# Fitting a minibinder to the helices of FlgN

A phenylalanine stands out from one helix of FlgN, a flagellar protein from Desulfovibrio, offering a broad aromatic face among leucines and polar side chains. The designs here address that helical surface with a 74-residue minibinder.

Target sequence: MESRIQENLSRQQRALVLLAELLDEEFSYLKSGKPQDVSRIEISIQELLRQLAMERVSLRSQVQSIVPGAKRVREILDSVPVEEGDALRDLLLKLDGLEQLCARQAAKNQNLVLALFDQSRKLLNFLQEKIQPKGTAYSAKGRMARASNAPTLVSGRL

Starting binder: MSKKSFFDDDDDYLAKRAIAVALAILAMAIRQTTDPEKLKKLVELFDSLEKAEKSGDKGFSPEVIKEFQKFAFE

The two are predicted to dock like this:
């Protein structure tokens, strides 16, 4: 019923729908400070991006099998049956919309990631100075003494 | 619309995105951690990833990735 190119584009469409949902969830978890959930979602996002990349490589091969030298589906629309060409045009339009939606959400997520990093920079610099002293003569002496006092917190748990 | 942003430069883009998200995750975890020993390790890992990100090092250590994975799933 569907051609191999139609099946490829349909798989990409389904992957992009899921990707948009995962990007929305990632944004929510970033905003609510849920690092374990962000990590789990990001693994799934990376797998979908790999799947999309593989489908695009396969698609290029399929396009060239119809018209040697063609690189894009749009270049073979006049070389397939009319009904198939119409279905391909429809799928291409839907894919373009989904790709734009995902790219916009991914940009929002990236901006939030950078803001969280910047917001935390002063705290992180302070903690790095306290935990990883860079000093030579006097810093080693002072920092070692403070490190020795850390076990008191652990014993308090019991 | 920037075509290279999300879909086009897969190898380099995916690596940079993974580092950026890992830094955000670590920043959030550091703010929520009360265990001094875990805090020290998280700060050390954050410092390593930040240096790799700033240097543009395409192949930051697989060891650092493995440490992040342990944290993310424990």
């Amino acid at each position: 019923m569907e051609s191999r190119i139609q099946e490829n584009l349909s798989r990409q469409q389904r992957a992009l729908v899921l990707l948009a949902e995962l990007l929305d969830e990632e944004f929510s978890y970033l905003k609510s400070g849920k690092p374990q959930d962000v990590s789990r979602i990001e693994i799934s996002i990376q797998e979908l991006l790999r799947q999309l990349a593989m489908e695009r490589v396969s698609l290029r091969s399929q396009v060239q099998s119809i018209v040697p030298g063609a690189k894009r589906v749009r270049e073979i629309l006049d070389s397939v049956p009319v009904e198939e060409g119409d279905a391909l045009r429809d799928l291409l339009l839907k894919l373009d919309g989904l790709e734009q939606l995902c790219a916009r959400q991914a940009a929002k997520n990236q901006n939030l990631v950078l803001a969280l990093f910047d917001q935390s920079r002063k705290l992180l610099n302070f903690l790095q100075e306290k935990i990883q002293p860079k000093g030579t003569a006097y810093s080693a002496k002072g920092r070692m003494a403070r490190a020795s006092n850390a076990p008191t917190l652990v014993s308090g748990r019991l | 619309m920037s075509k290279k942003s999300f879909f086009d430069d897969d190898d380099d883009y995916l690596a940079k995105r993974a580092i950026a998200v890992a830094l955000a995750i670590l920043a959030m975890a550091i703010r929520q951690t009360t265990d001094p020993e875990k805090l020290k390790k998280l700060v050390e890992l954050f410092d390593s990833l930040e240096k790799a990100e700033k240097s543009g090092d395409k192949g930051f250590s697989p060891e650092v990735i493995k440490e992040f994975q342990k944290f993310a799933f424990e």

Nothing here is measured: every structure and every effect on binding is a computer prediction.

That phenylalanine is target F117, and the binder's second helix lies against it. The binder's first helix runs past target P35, E42 and V113, while its N-terminal loop reaches the leucines around target L49. Substitutions are always in the binder, and each mutant is compared with the current lead, initially the starting design.

## The first two helices and the N-terminal loop

Q: What does I25→V do in the first helix?

A: It is predicted to improve binding and becomes the current lead. Isoleucine touches target P35, V38 and S39; the shorter valine keeps P35 and V38. The binder resettles, its E50 leaving target F117 and gaining a hydrogen bond to target Q128. The smaller side chain may allow a better seating.

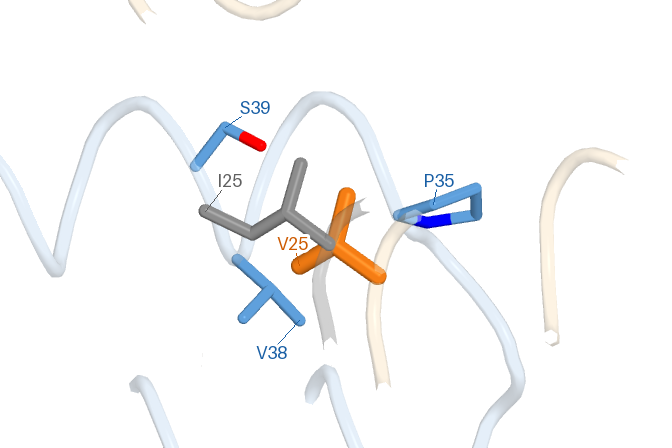
I25→V beside target P35, V38 and S39, with the old side chain gray, the new orange and target residues blue. Each close-up shows one of several predicted models, with close polar atoms joined by dashes; the discussion ignores those that don't recur across predictions.

Q: How about A18→R, F46→L, S48→Q and F71→L, across all three helices?

A: This mutant is predicted to bind more weakly. Binder R18 reaches target Q46, but L46 only grazes target F117 and L124, which the phenylalanine covers. Neither Q48 nor L71 holds the target, and contacts with target Q128 and I131 disappear elsewhere. Losing the ring is a plausible cause, though it is not isolated.

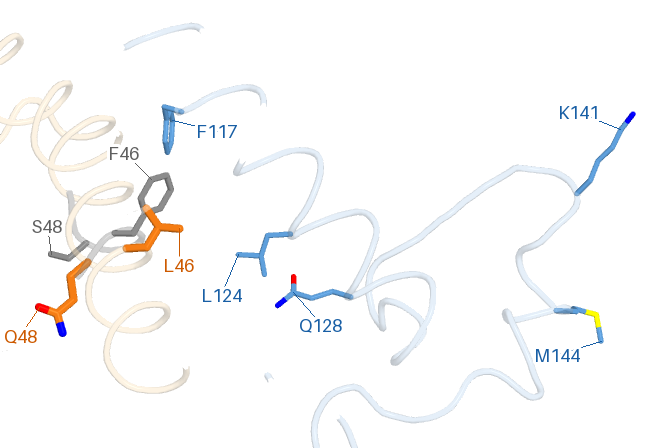
F46→L and S48→Q near target F117, L124 and M144.

Q: And F6→M alone, in the loop?

A: Predicted binding is essentially unchanged, so the lead stays. Methionine gives up target L19 and L23, keeps L49 and A106, and adds C102. A flexible nonpolar chain apparently serves as well as a ring here.

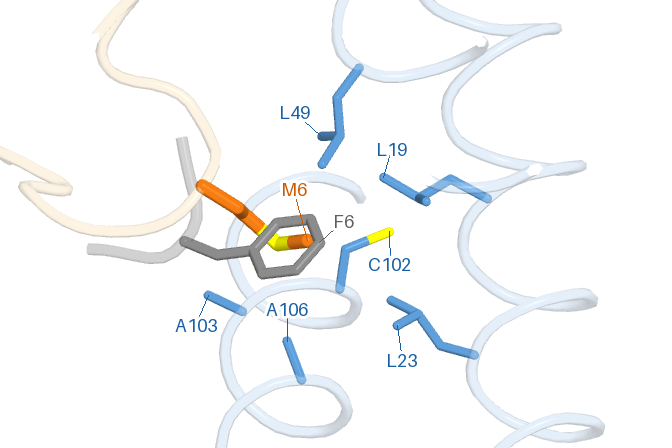
F6→M among target L19, L23, L49, C102 and A106.

Q: What follows from K41→Y, L45→I and F46→P in the second helix, plus terminal E74→Y?

A: Binding is predicted to be far weaker, and the model cannot place the binder reliably. Of the replaced residues, only F46 has lasting target contacts. Proline removes its ring and tends to disrupt helices, making it the natural suspect.

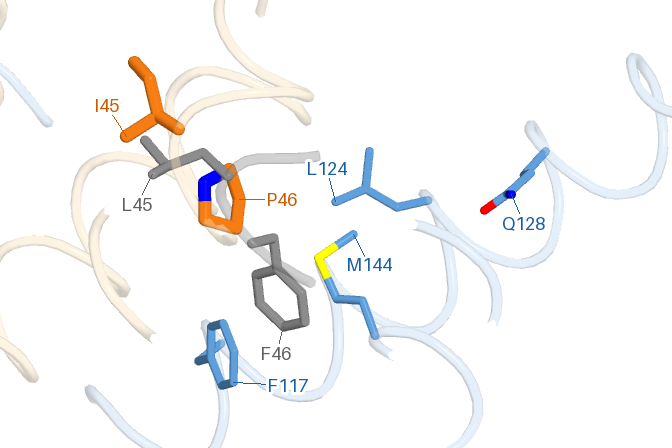
F46→P and L45→I near target F117 and L124.

## The two ends of the binder

Q: What happens with K4→Y in the loop and K66→Q in the third helix?

A: The pair is predicted to bind more tightly, and both are carried forward. Neither lysine engages the target, nor does the new glutamine. Binder Y4, however, lies against target E99, Q100 and A103 and hydrogen-bonds to Q100. That added surface is the likelier explanation.

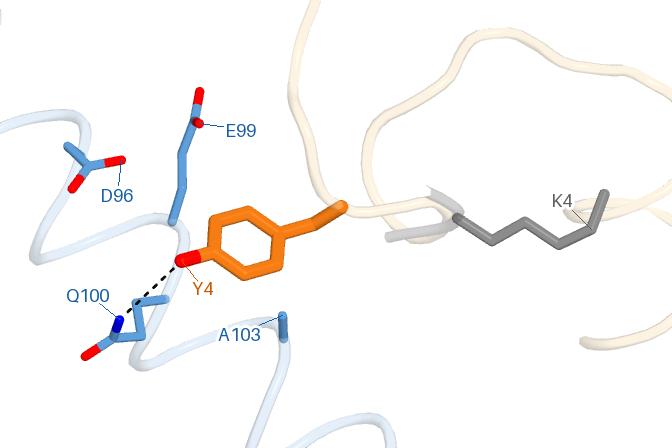
K4→Y near target E99, Q100 and A103, with the old binder overlaid on the new pose.

Q: What about F73→Q, near the C-terminus?

A: This substitution is predicted to impair binding. The phenylalanine rests against target P35 and Q36, whereas glutamine makes no lasting contact. Binder A29 and F71 move onto that patch, evidently without compensating. A polar side chain seems a poor match for the proline's nonpolar surface.

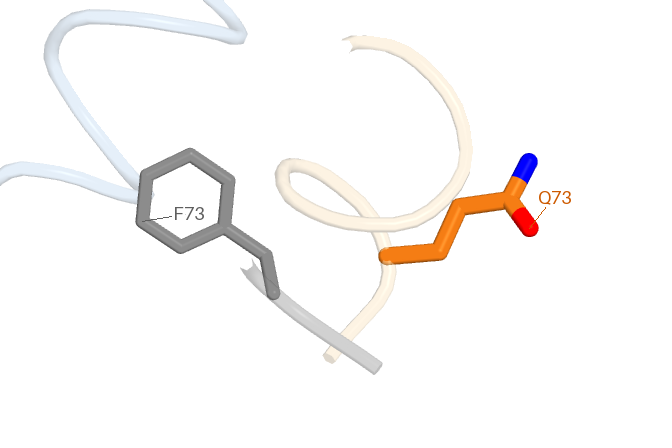
F73→Q, with the old binder overlaid on the new pose and no target residue near enough to draw.

Q: How do K3→D, L23→M, R31→Y and F68→H fare together?

A: Weaker binding is predicted. Binder D3 meets target R72 and M23 preserves the leucine's contact with target F117, while Y31 and H68 stay clear of the target. As the binder moves, its Y4 loses target Q100 and its F6 loses target L23. The cost may lie in that loosened loop.

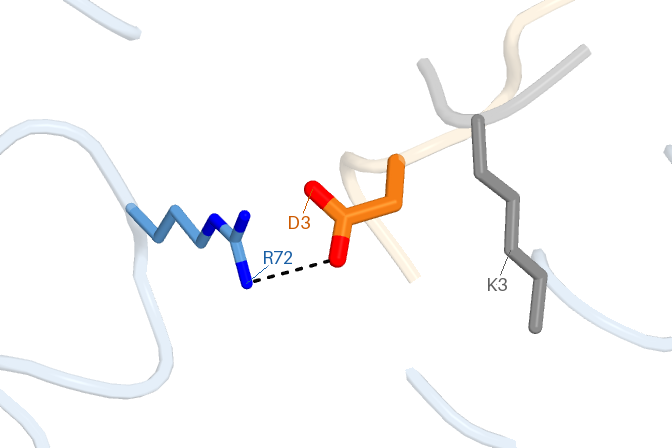
K3→D beside target R72, with the old binder overlaid on the new pose.

## The leucine patch and its neighbours

Q: What comes of F7→L in the loop, with helical R17→V, L23→G and F46→T?

A: The mutant is predicted to bind far more weakly, with no trustworthy arrangement of the complex. In the lead, binder F7 nestles among target L16, L19, L49 and L52, R17 forms salt bridges with target E26 and E42, and L23 and F46 meet target F117. All these side chains change at once, so blame cannot be assigned.

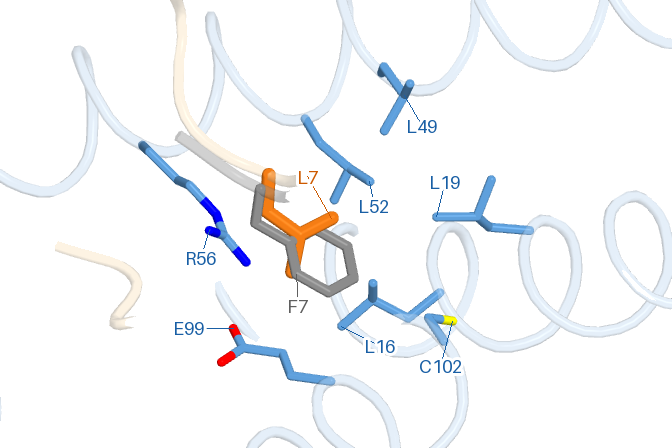
F7→L among target L16, L19, L49, L52 and R56.

Q: What do Y4→F, F6→L, V25→T and E63→K change?

A: Predicted binding holds about level, and the lead is retained. Binder F4 keeps only target E99, L6 touches target L49 and C102, and T25 keeps only target P35. K63 makes no lasting contact. The thinner contacts do not explain the tie, but they suggest that the tyrosine's hydrogen bond is dispensable.

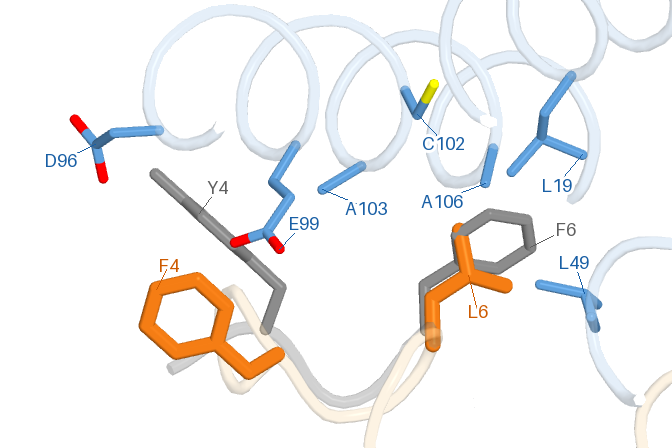
F6→L and Y4→F near target L49, E99 and C102.

Q: What about Y4→K, alongside A20→S, D47→E and S55→T?

A: Together they are predicted to impair binding. Restoring lysine removes binder position 4's hold on target E99, Q100 and A103. Binder E47 keeps the aspartate's hydrogen bond to target Q128, S20 remains marginal, and T55 is uninvolved. This fits a preference for an aromatic ring at position 4.

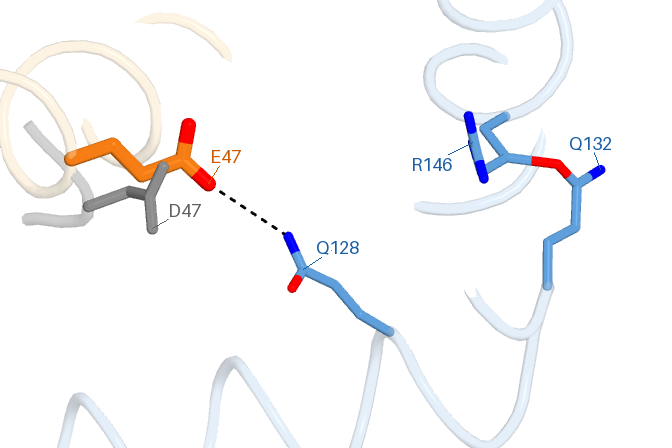
D47→E near target Q128, Q132 and R146.

Q: And F7→Y, with L23→F, V25→M and R31→F in the first helix?

A: The prediction is for much weaker binding, and no dependable pose emerges. Tyrosine would bring a hydroxyl toward the target leucines around binder F7, while larger side chains at 23 and 25 might crowd target F117 and P35. Those explanations remain guesses.

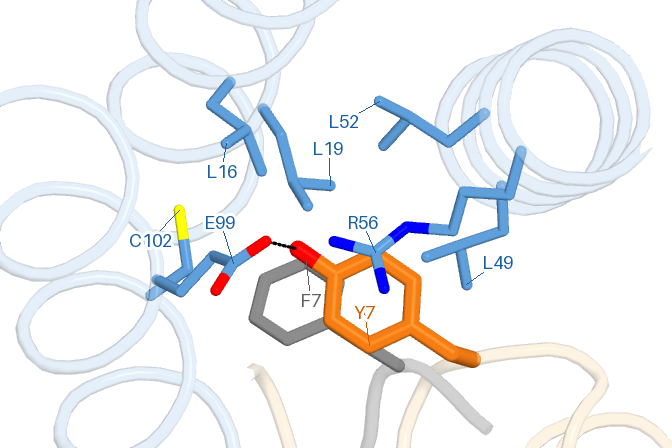
F7→Y among target L16, L19, L49 and L52.

## Along the helical face

Q: What happens when F6→M is combined with M28→I, D47→K and E50→S?

A: This mutant is predicted to bind more tightly and takes over as the current lead. Binder M6 sits against target C102, A103 and A106. I28 keeps the methionine's contacts with target G33 and P35 and adds L116, which binder A24 also reaches. K47 gives up the hydrogen bond to target Q128, and S50 the salt bridge to target R121. Since F6→M alone is neutral, the gain probably involves the other substitutions, perhaps through better nonpolar packing.

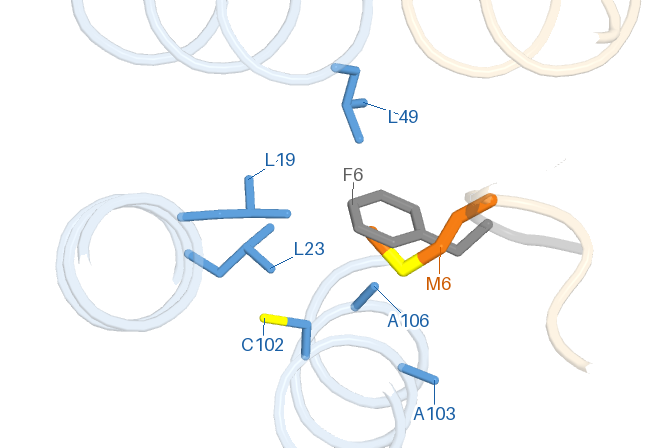
F6→M near target C102, A103 and A106.

Q: Where do L23→F, A29→K, Q32→N and F73→M leave things?

A: They are predicted to weaken binding. Binder F23 and K29 preserve contacts with target F117 and P35, respectively. The shorter N32 loses glutamine's hydrogen bond to the backbone of target G33, and M73 leaves target P35 and Q36. The third helix also loses target S39 and I43. Any of these losses could contribute.

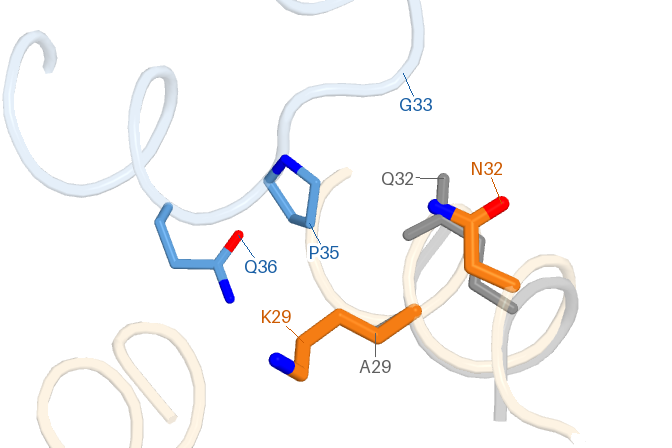
Q32→N and A29→K beside target G33, P35 and Q36.

Q: What is the effect of F7→M, L14→P, A18→M and K47→H?

A: Predicted binding weakens. Binder P14 keeps target L49 and adds a backbone hydrogen bond to target Q46, M18 touches that same glutamine, and H47 hydrogen-bonds to target Q128. But M7 only brushes the patch that phenylalanine fills, losing the backbone hydrogen bond to target R56. That loss plausibly outweighs the additions, although the third helix also rearranges.

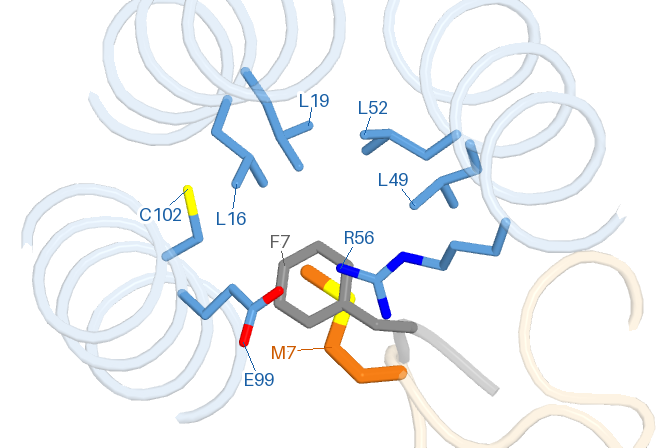
F7→M near target L16, L49, R56 and E99.

Q: What do A20→T, E53→Y, S61→T and V64→I bring?

A: The set is predicted to improve binding and is carried forward. Where alanine only skims the target, binder T20 hydrogen-bonds to target Q110 and touches L114. Y53 rests against target F117, which glutamate scarcely reaches, and binder F46 and S50 join it. T61 and I64 make no lasting contact, so the first two substitutions are the likelier contributors.

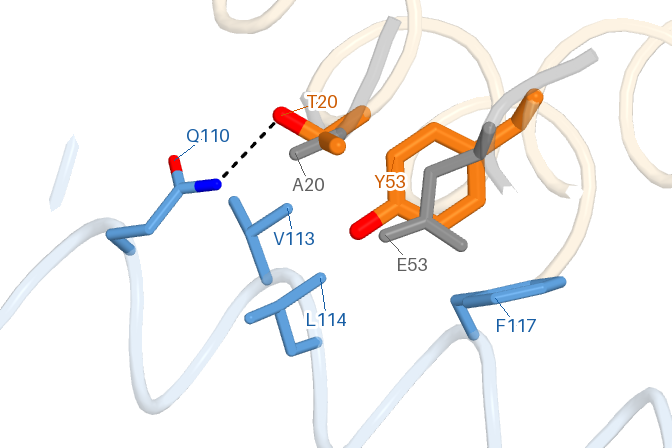
A20→T and E53→Y near target Q110, L114 and F117.

## The third helix and its surroundings

Q: How does the binder respond to V21→T, V43→I, Q69→L and F73→L?

A: Tighter binding is predicted, making this the current lead. Binder T21 and I43 keep their predecessors' partners, target E42 and L124. L69 loses a hydrogen bond to target S39, while L73 leaves target P35 but stays against Q36 and gains a backbone hydrogen bond to it. Binder E63 loses its salt bridge to target R50. These trades do not clearly explain the gain.

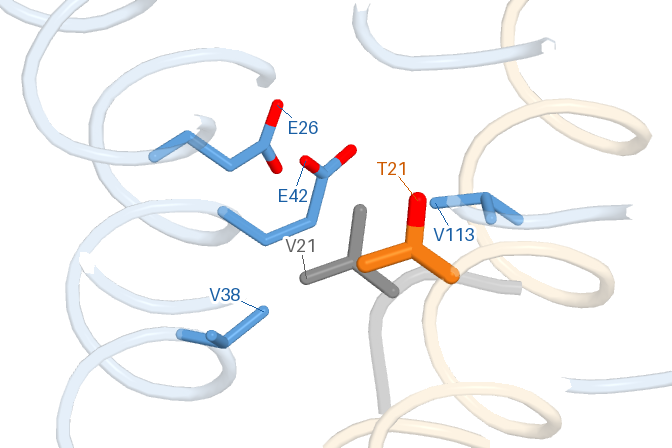
V21→T near target E26, V38, E42 and V113.

Q: What about E67→P and F68→M in the third helix?

A: Predicted binding is much the same, and the lead stays. Neither position holds the target before or after. Binder E63 regains its salt bridge to target R50, without evident benefit.

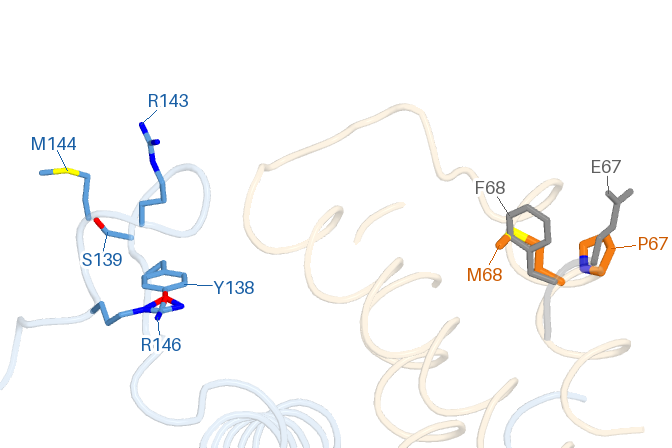
F68→M and E67→P near target Y138, R143 and M144.

## What FlgN asks of a binder

The best design overall is the lead that acquires V21→T, V43→I, Q69→L and F73→L. It is predicted to bind far more tightly than the start, with a confidently modelled interface.

Final binder: MSKYSMFDDDDDYLAKRAITTALAVLAIAIRQTTDPEKLKKLIELFKSLSKAYKSGDKGFTPEIIQEFLKFALE

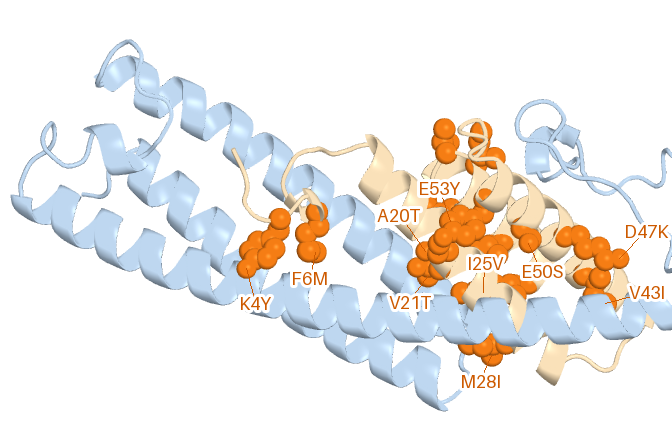
The final complex, with the target pale blue, the binder pale orange and side chains that differ from the start as orange spheres.

The predictions favor aromatic side chains at separate sites: binder F7 among target L16, L19, L49 and L52, binder F46 and Y53 around target F117, and a ring at binder position 4 beside target E99. Position 6 accepts several nonpolar residues.

Between these sites, the favored first helix offers R17 to target E26 and E42, T20 to target Q110, compact branched V25 and I28 around target P35, and Q32 to the backbone of target G33. At binder position 73, leucine or phenylalanine maintains contact with target Q36.

The predictions argue against glutamine at 73 and, more tentatively, against replacing F7 or F46, which change only alongside other substitutions. Polar contacts with target R50, R121 and Q128 appear expendable, so avoid buying them at the cost of nonpolar packing.